The target is a HicB family toxin-antitoxin system antitoxin from Parasutterella.

Target sequence: MTVNMLRYKGYEGSVDCDFSDNLLTGRVLGVRCGLVYEAQTLIELQKAFHQTVDDYLAYCKNENISPEKPFSGNLNIRLGSERHQALAAYARKHGIKINDVIRSAIDRFVQE

Starting minibinder sequence: GISRKDLEIAYKVLGNSKKAKKIVKEVLALLESGEIKESDLPKPSRPTLEFKGKTYDLSFFFPQ

Modelled complex:
């Protein structure tokens, strides 16, 4: 199992090794303005990532800019007719929206 | 492409990458002096800027 991502406040950040400069590096994913960070240890790299995200959000707030968000929360999927029917029946039986059933299932599946 | 605004945001936020912040500061200075134009800024196909014998590596602006 490989974990190559940092997560903070809805952003993901990469983790890489730079053997030329003998340090750890990373970038905030999905943001156009080249937000990179570096550190000598994994603990320090996580702190650098958190600080970079916080600084970006603070800058956007101060300048009245809407910060870029890497994940909109919208996606299209193909369930097939059988899963779609089962999902709709479950949602109807329990009085909840199909979207909420899917969100709950995703939360259970992707938790570590 | 990289815009002047992209560089300005990066300069304010890159406190956690001394190397990248220095590159951005120097390129912004060239833009401010008029020695280069925004159209001279690197593109994904050529992620470096060459000016007066010095190379400015802006590849970190582009996705891998």
């Amino acid at each position: 199992m490989t974990v190559n991502m940092l997560r903070y406040k809805g952003y993901e950040g990469s983790v890489d090794c730079d053997f030329s400069d003998n340090l750890l590096t990373g970038r905030v994913l999905g943001v156009r303005c080249g937000l990179v960070y570096e550190a000598q240890t994994l603990i320090e790299l996580q702190k650098a990532f958190h600080q970079t995200v916080d600084d970006y959000l603070a800058y956007c707030k101060n300048e009245n800019i809407s910060p870029e968000k890497p994940f909109s929360g919208n996606l299209n999927i193909r369930l097939g007719s059988e899963r779609h029917q089962a999902l709709a029946a479950y949602a109807r039986k329990h009085g909840i929206k199909i979207n909420d059933v899917i969100r709950s299932a995703i939360d259970r599946f992707v938790q570590e | 492409g990289i815009s002047r605004k992209d560089l300005e945001i990066a300069y304010k936020v890159l406190g956690n990458s001394k190397k990248a912040k220095k590159i951005v500061k120097e390129v912004l200075a060239l833009l401010e002096s008029g020695e280069i134009k925004e159209s001279d800024l690197p593109k994904p196909s050529r992620p470096t800027l060459e000016f007066k014998g010095k190379t400015y590596d802006l590849s970190f602006f582009f996705p891998q």

All structures and binding effects here are model predictions, and experiments might show otherwise.

The first trial changed the binder's Lys5 to Glu, Lys12 to Asp and Leu14 to Met, which was predicted to be neutral. Asp12, in the first helix, still lay against the target's Tyr59, and Glu5 only grazed its Ile65. In the following loop, Met14 covered the target's Leu35 and Val36 much as leucine had. Binder Asn16 lost some contacts, including a backbone hydrogen bond to the target's Glu38. The starting sequence remained the working design.

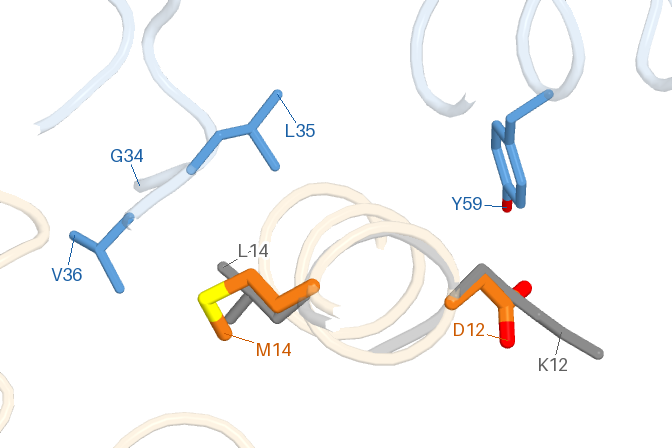
Leu14 to Met and Lys12 to Asp near target Leu35, Val36 and Tyr59, with old side chains gray, new ones orange and target residues blue. Throughout, dashed lines are the polar contacts of just the one model drawn; some don't hold up in repeat predictions, and the text doesn't count them.

The second trial, Ala10 to Val with Ser59 to Glu, scored below the working design and could not be placed reliably on the target. Ala10 had brushed the target's Cys33, and Ser59, in the binder's tail, its Arg27. Branched valine may have crowded the helix face, but such light contacts explained little.

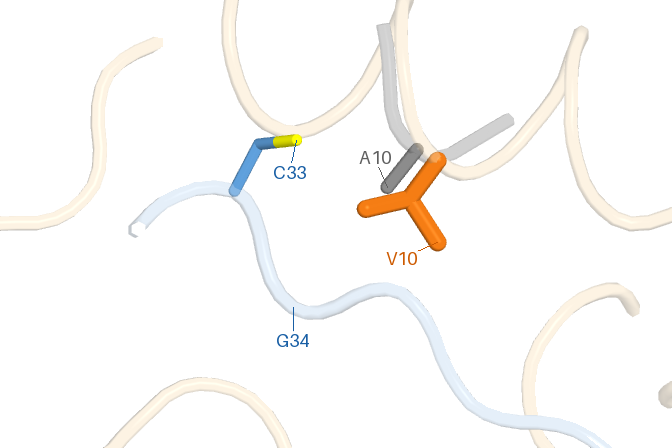
Ala10 to Val beside target Cys33 and Gly34.

Changing Asp6 to Ser, Lys18 to Glu and Phe60 to Leu lowered predicted affinity and left the binding mode uncertain. Asp6 had rested on the target's Cys33, and the Lys18 backbone had bonded to its Glu38. Phe60 had covered target Gly34 and Val36 while its backbone bonded to Arg27. Removing that ring, or bringing a negative charge near Glu38, could have been responsible.

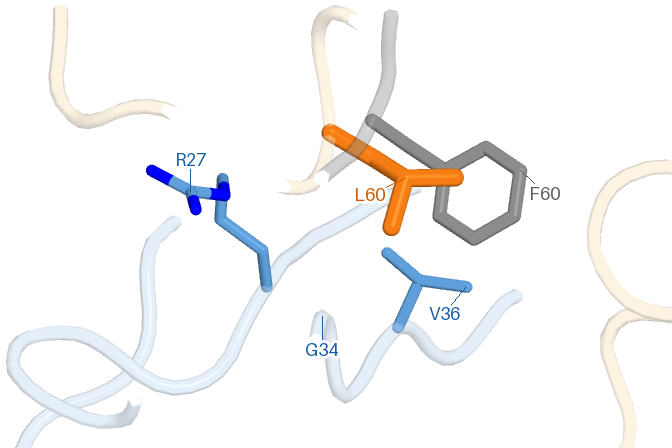
Phe60 to Leu near target Arg27, Gly34 and Val36.

With Phe60 to Gln and Phe61 to Tyr, the binder was much less likely to bind, by the model, and no dependable complex emerged. The two rings had together covered the target's Cys33, Gly34 and Val36. Both mutations added polarity, which probably suited this patch poorly.

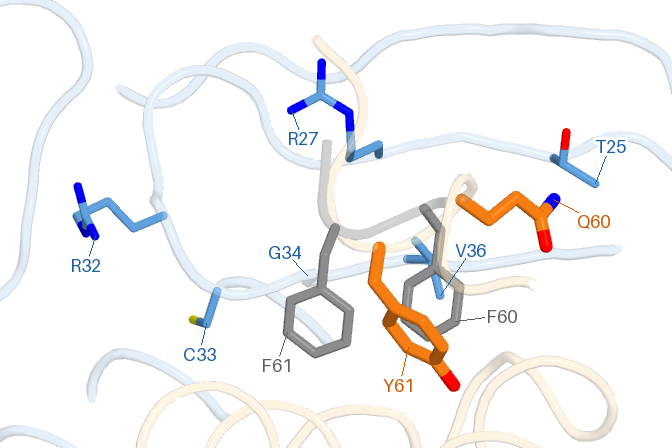
Phe60 to Gln and Phe61 to Tyr near target Arg27, Cys33, Gly34 and Val36.

The fifth trial combined Ala10 to Ser with Leu14 to Arg and was predicted to be beneficial. Where alanine had only skimmed the target's Cys33, the small serine hydrogen-bonded to the backbone of Cys33 and Gly34. Arg14 gave up leucine's packing on target Leu35 and Val36 for a salt bridge with Asp55.

The binder's loop also rearranged: the Gly15 backbone bonded to target Thr52 and Asp55, while Asn16 left Tyr37, Glu38 and Ala48 to bond with the backbone of Gly34 and Val36. The new polar interactions plausibly outweighed the losses, though neither mutation was tested alone. Both entered the working design.

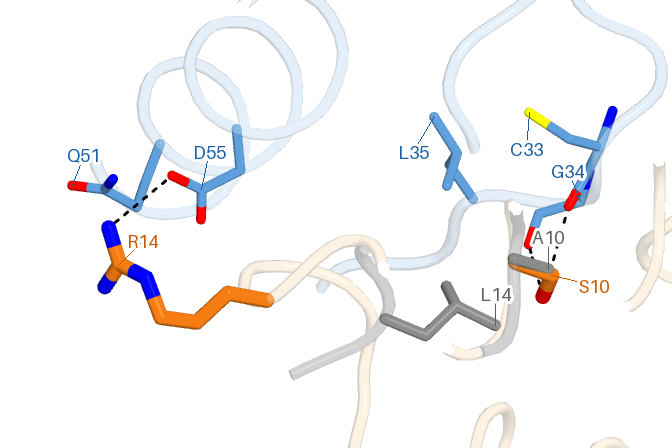
Ala10 to Ser and Leu14 to Arg near target Cys33, Gly34 and Asp55, with the old binder laid onto the new pose.

Gly1 to Ser with Asn16 to Tyr was expected to give a weaker binder. Position 1 had no lasting contact in either form. Tyr16 only skimmed the target's Gly34 and Val36, losing asparagine's hydrogen bonds, and binder Gly15 lost its bonds too. In this arrangement of the loop, the large ring apparently found nowhere to settle.

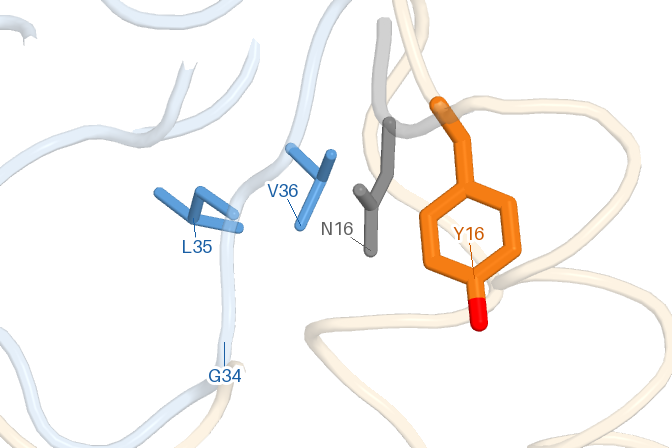
Asn16 to Tyr beside target Gly34, Leu35 and Val36.

Next came Asp6 to Thr, Ser59 to Ile and Phe60 to Pro, which scored far below the working design, with no trustworthy placement. Asp6 had leaned on the target's Arg32, and the backbones of Ser59 and Phe60 had bonded to its Arg27. Proline has no aromatic ring and restricts the backbone, so it may have disrupted both the tail's packing and its hydrogen bonds.

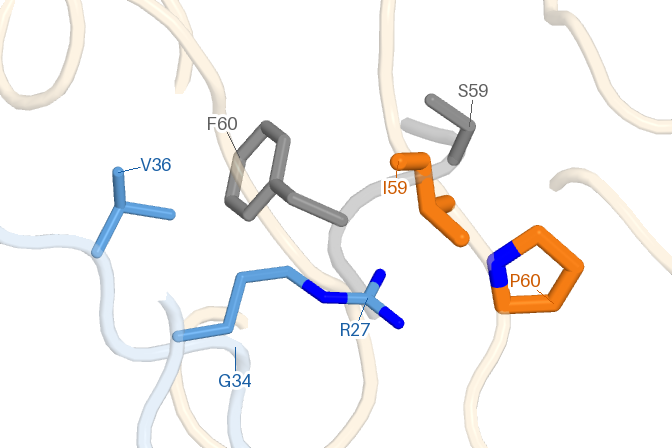
Phe60 to Pro and Ser59 to Ile near target Arg27, Gly34 and Val36, with the variant laid onto the earlier pose.

Predicted affinity was much lower after Val13 to Lys, Phe62 to Val and Gln64 to Leu, and the complex was poorly defined. Val13 had nestled among the target's Leu35, Asp55, Tyr56 and Tyr59, a largely nonpolar site where burying a charge would probably be costly. The tail mutations may have contributed, since the Phe62 backbone had bonded to target Arg27, which Gln64 only grazed.

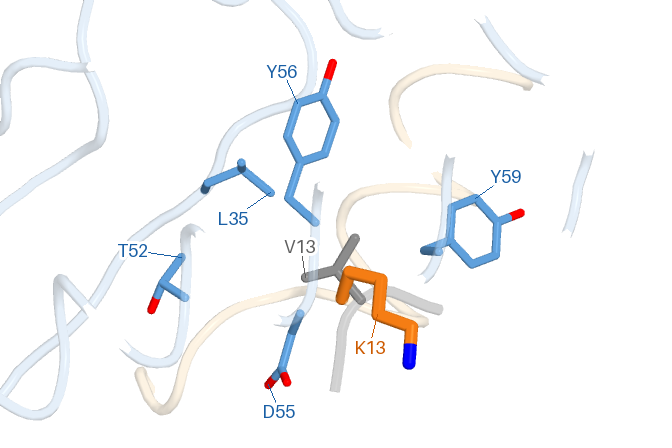
Val13 to Lys among target Leu35, Asp55, Tyr56 and Tyr59.

The ninth trial, Val13 to Ile, Gly15 to Ala and Phe62 to Tyr, was predicted to be strongly deleterious. Ile13 kept valine's neighbors, and Tyr62 kept the backbone bond to the target's Arg27, although Phe60 lost its own. Ala15 rested on target Gln51 and Thr52 without glycine's hydrogen bonds. Extra bulk at 13 or 15 may have pushed the binder out of a close fit.

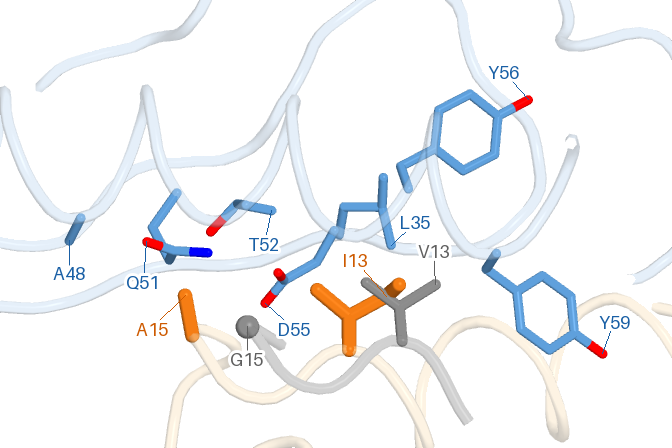
Val13 to Ile and Gly15 to Ala near target Leu35, Gln51, Thr52 and Asp55.

Ile9 to Val, Phe60 to Tyr and Phe61 to Tyr together gave what was expected to be a much weaker binder. Val9, in the first helix, still met the target's Cys33, Tyr56 and Tyr59, but had less volume to fill the space. Tyr61 kept its contacts, whereas Tyr60 lost target Gly34 and the bond to Arg27. Binder Gly15 and Asn16 each lost a hydrogen bond, suggesting a wider loosening.

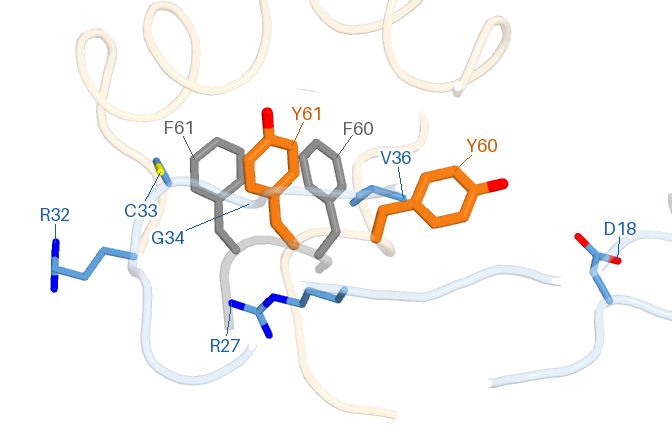
Phe60 to Tyr and Phe61 to Tyr near target Arg27, Cys33, Gly34 and Val36.

Pairing Ile9 to Tyr with Phe60 to Tyr also scored far below the working design, and the model could not settle on a complex. Tyrosine may have been too large for isoleucine's place among the target's Cys33, Tyr56 and Tyr59, though its effect could not be separated from the tail mutation.

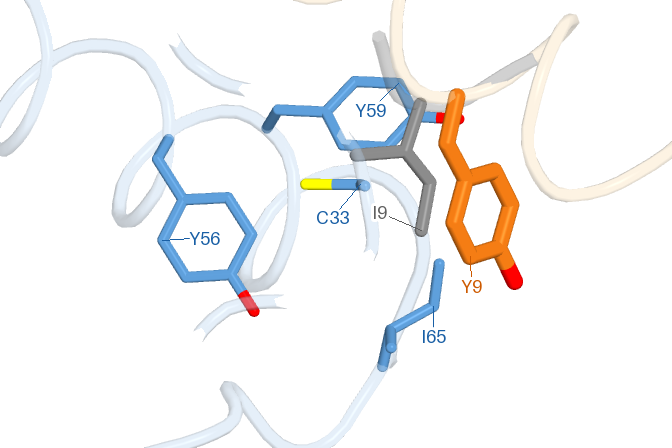
Ile9 to Tyr among target Cys33, Tyr56 and Tyr59.

After Lys5 to Val and Lys12 to Arg, the binder was less likely to bind, by the model. Val5 lost a faint contact with the target's Ile65. Arg12 stayed on the target's Tyr59, but binder Val13 no longer packed against that ring. These small differences did not clearly account for the result.

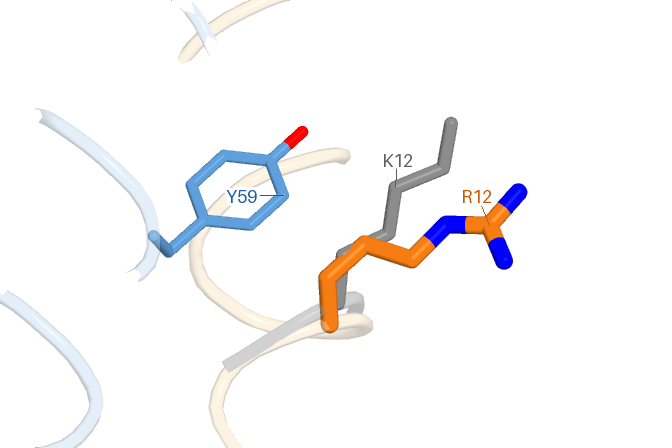
Lys12 to Arg beside target Tyr59.

The thirteenth trial introduced Arg14 to Gly, Gly15 to Lys and Pro63 to Arg, and predicted affinity fell. Lys15 took over the salt bridge to the target's Asp55, and the Arg63 backbone bonded to its Arg27. However, glycine's bonds at 15 disappeared, Gly14 scarcely reached target Val36, and Asn16 shifted toward Tyr37 and Ala48, losing its hydrogen bonds. Keeping a salt bridge was apparently insufficient compensation.

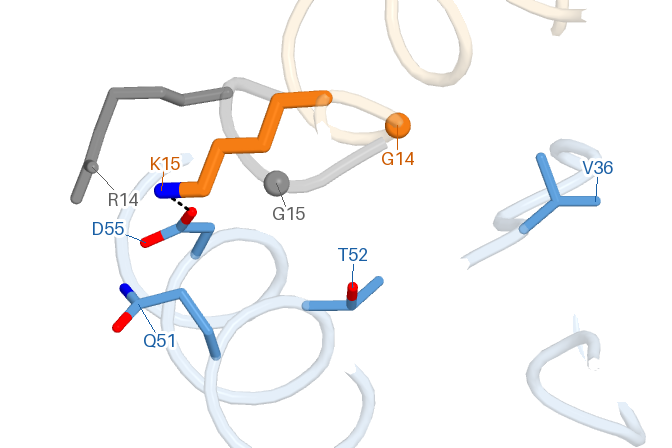
Arg14 to Gly and Gly15 to Lys near target Val36, Thr52 and Asp55.

Val13 to Glu, Ser59 to Tyr and Phe60 to Leu were together predicted to be highly deleterious, leaving no credible docking. Glutamate would put a negative charge in valine's nonpolar site, close to the target's Asp55. The tail also lost a ring from target Gly34 and Val36, so either contact region could have suffered.

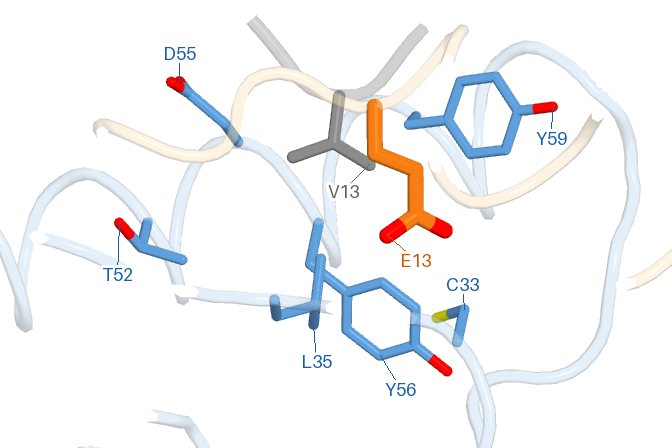
Val13 to Glu among target Leu35, Asp55, Tyr56 and Tyr59.

With Asp6 to Trp, Ile9 to Glu and Pro63 to Tyr, a far weaker binder was expected, and its position was unresolved. Glu9 brought charge to the hydrophobic site at the target's Cys33, Tyr56 and Tyr59, while Trp6 replaced an acid beside its Arg32 with a bulky ring. These seemed likelier causes than the loss of Pro63, which had hardly met the target.

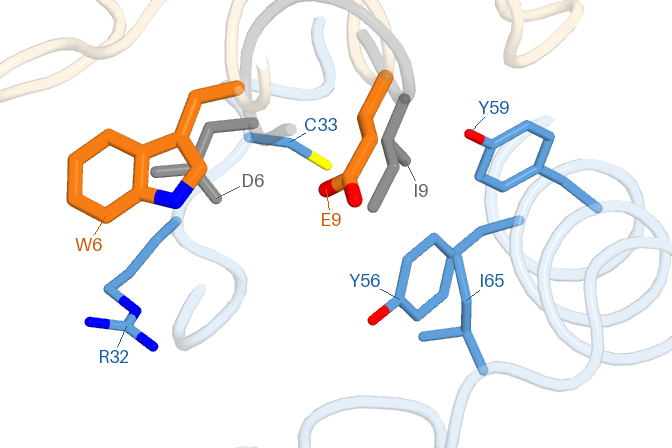
Ile9 to Glu and Asp6 to Trp near target Arg32, Cys33, Tyr56 and Tyr59.

The sixteenth trial changed Arg14 to Met, Gly15 to Asn and Asn16 to Tyr, and predicted affinity was much higher. Met14 gave up the salt bridge and returned to the target's Leu35 and Val36, while Asn15 only brushed its Asp55. Tyr16 lay against target Tyr37, Ala48 and Gln51 and formed a backbone-to-backbone hydrogen bond with Glu38. Binder Ser17 traded a backbone bond with target Val36 for a hydrogen bond to Glu38.

The same tyrosine had made little contact in the sixth trial, alongside Arg14 and Gly15. Its new neighbors probably let the loop present the ring to a surface it could cover, showing how a mutation can depend on context. All three were carried into the working design.

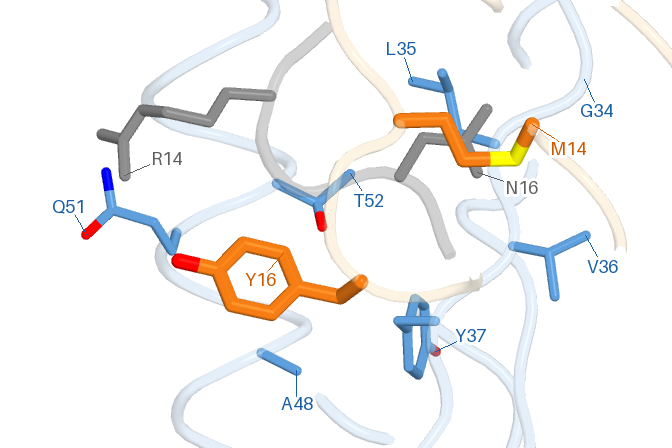
Asn16 to Tyr and Arg14 to Met near target Leu35, Val36, Tyr37, Ala48 and Gln51, with the old binder laid onto the new pose.

Phe60 to Gln with Phe61 to Glu scored far below this new working design. Gln60 made only glancing contacts and lost the bond to the target's Arg27, as did Phe62. Glu61 slid from target Cys33 toward Val36, and binder Ser10 lost its bond to Cys33. Polar side chains again seemed poor substitutes for the rings.

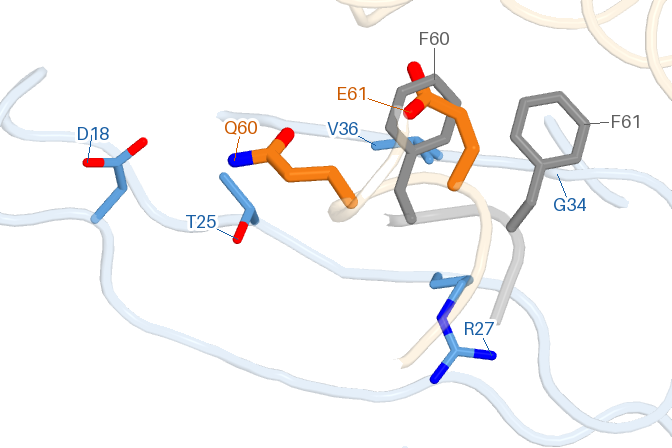
Phe60 to Gln and Phe61 to Glu near target Arg27, Gly34 and Val36, with the old binder laid onto the new pose.

Phe60 to Tyr with Gln64 to Asp was predicted to be deleterious. Tyr60 preserved the packing on the target's Gly34 and Val36 and the bond to Arg27, while position 64 remained peripheral. The contacts offered no clear explanation.

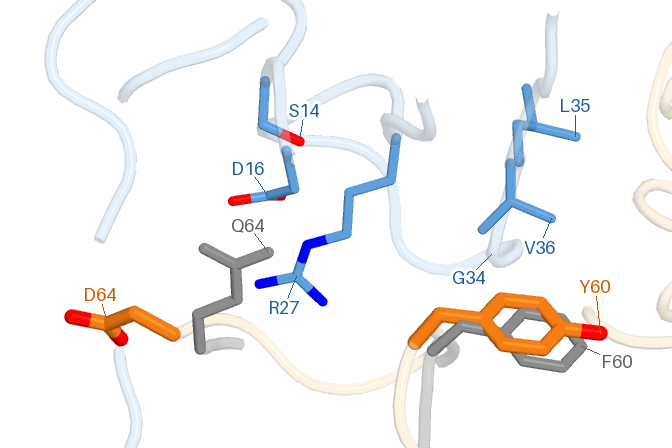
Phe60 to Tyr and Gln64 to Asp near target Arg27, Gly34 and Val36.

Asp6 to His, Val13 to Ile and Met14 to Phe made the binder much less likely to bind, by the model. Yet all three kept their contacts, with His6 adding the target's Cys33 and Phe14 its Gly34. Crowding was possible, since every side chain grew and Ile13 had also featured in the ninth trial, but the contacts did not establish a cause.

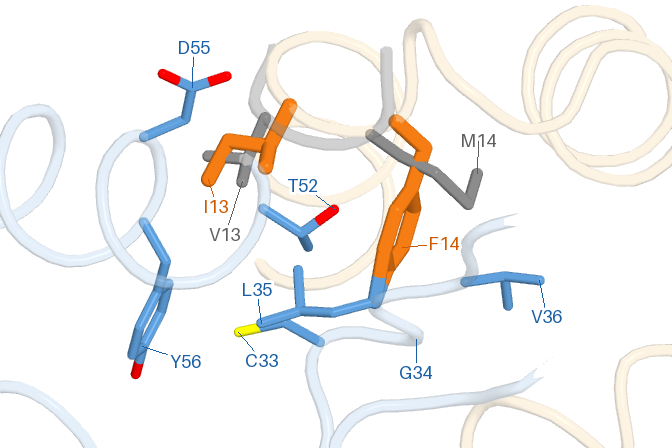
Val13 to Ile and Met14 to Phe near target Gly34, Leu35, Val36 and Tyr56.

The best design came from the sixteenth trial and carried Ala10 to Ser, Leu14 to Met, Gly15 to Asn and Asn16 to Tyr. Its interface was confidently modelled, and its predicted affinity was far higher than at the start.

Final sequence: GISRKDLEISYKVMNYSKKAKKIVKEVLALLESGEIKESDLPKPSRPTLEFKGKTYDLSFFFPQ

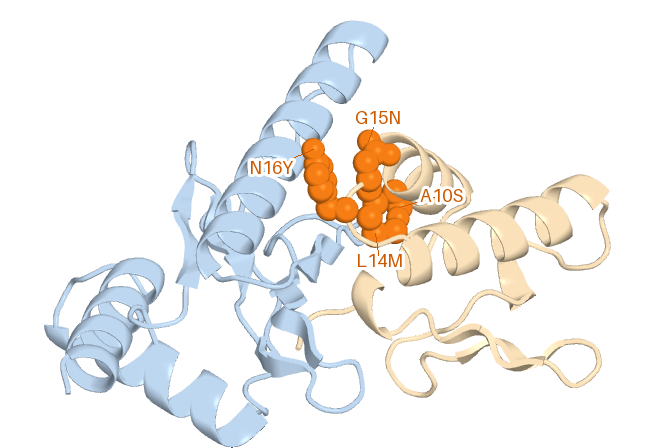
The final complex, with the target pale blue, the binder pale orange and side chains that differ from the start as orange spheres.

For this target, the predictions favored closely fitted aliphatic side chains on the binder's first helix: Ile9 against target Cys33, Tyr56 and Tyr59, and Val13 against Leu35, Asp55, Tyr56 and Tyr59. Between them, the small, polar Ser10 reached the target's backbone. In the loop, they favored flexible, hydrophobic Met14 on target Leu35 and Val36, accompanied by Asn15 and by aromatic Tyr16 on target Tyr37, Ala48 and Gln51, with hydrogen bonds to Glu38. In the tail, they favored Phe60 and Phe61 over target Cys33, Gly34 and Val36, with backbone bonds to Arg27.

Although mutations were always tested in groups, the predictions argued against charge or a change of size at binder positions 9 and 13, against replacing either of those phenylalanines, even with tyrosine, and against introducing Tyr16 without the neighbors that accommodated it.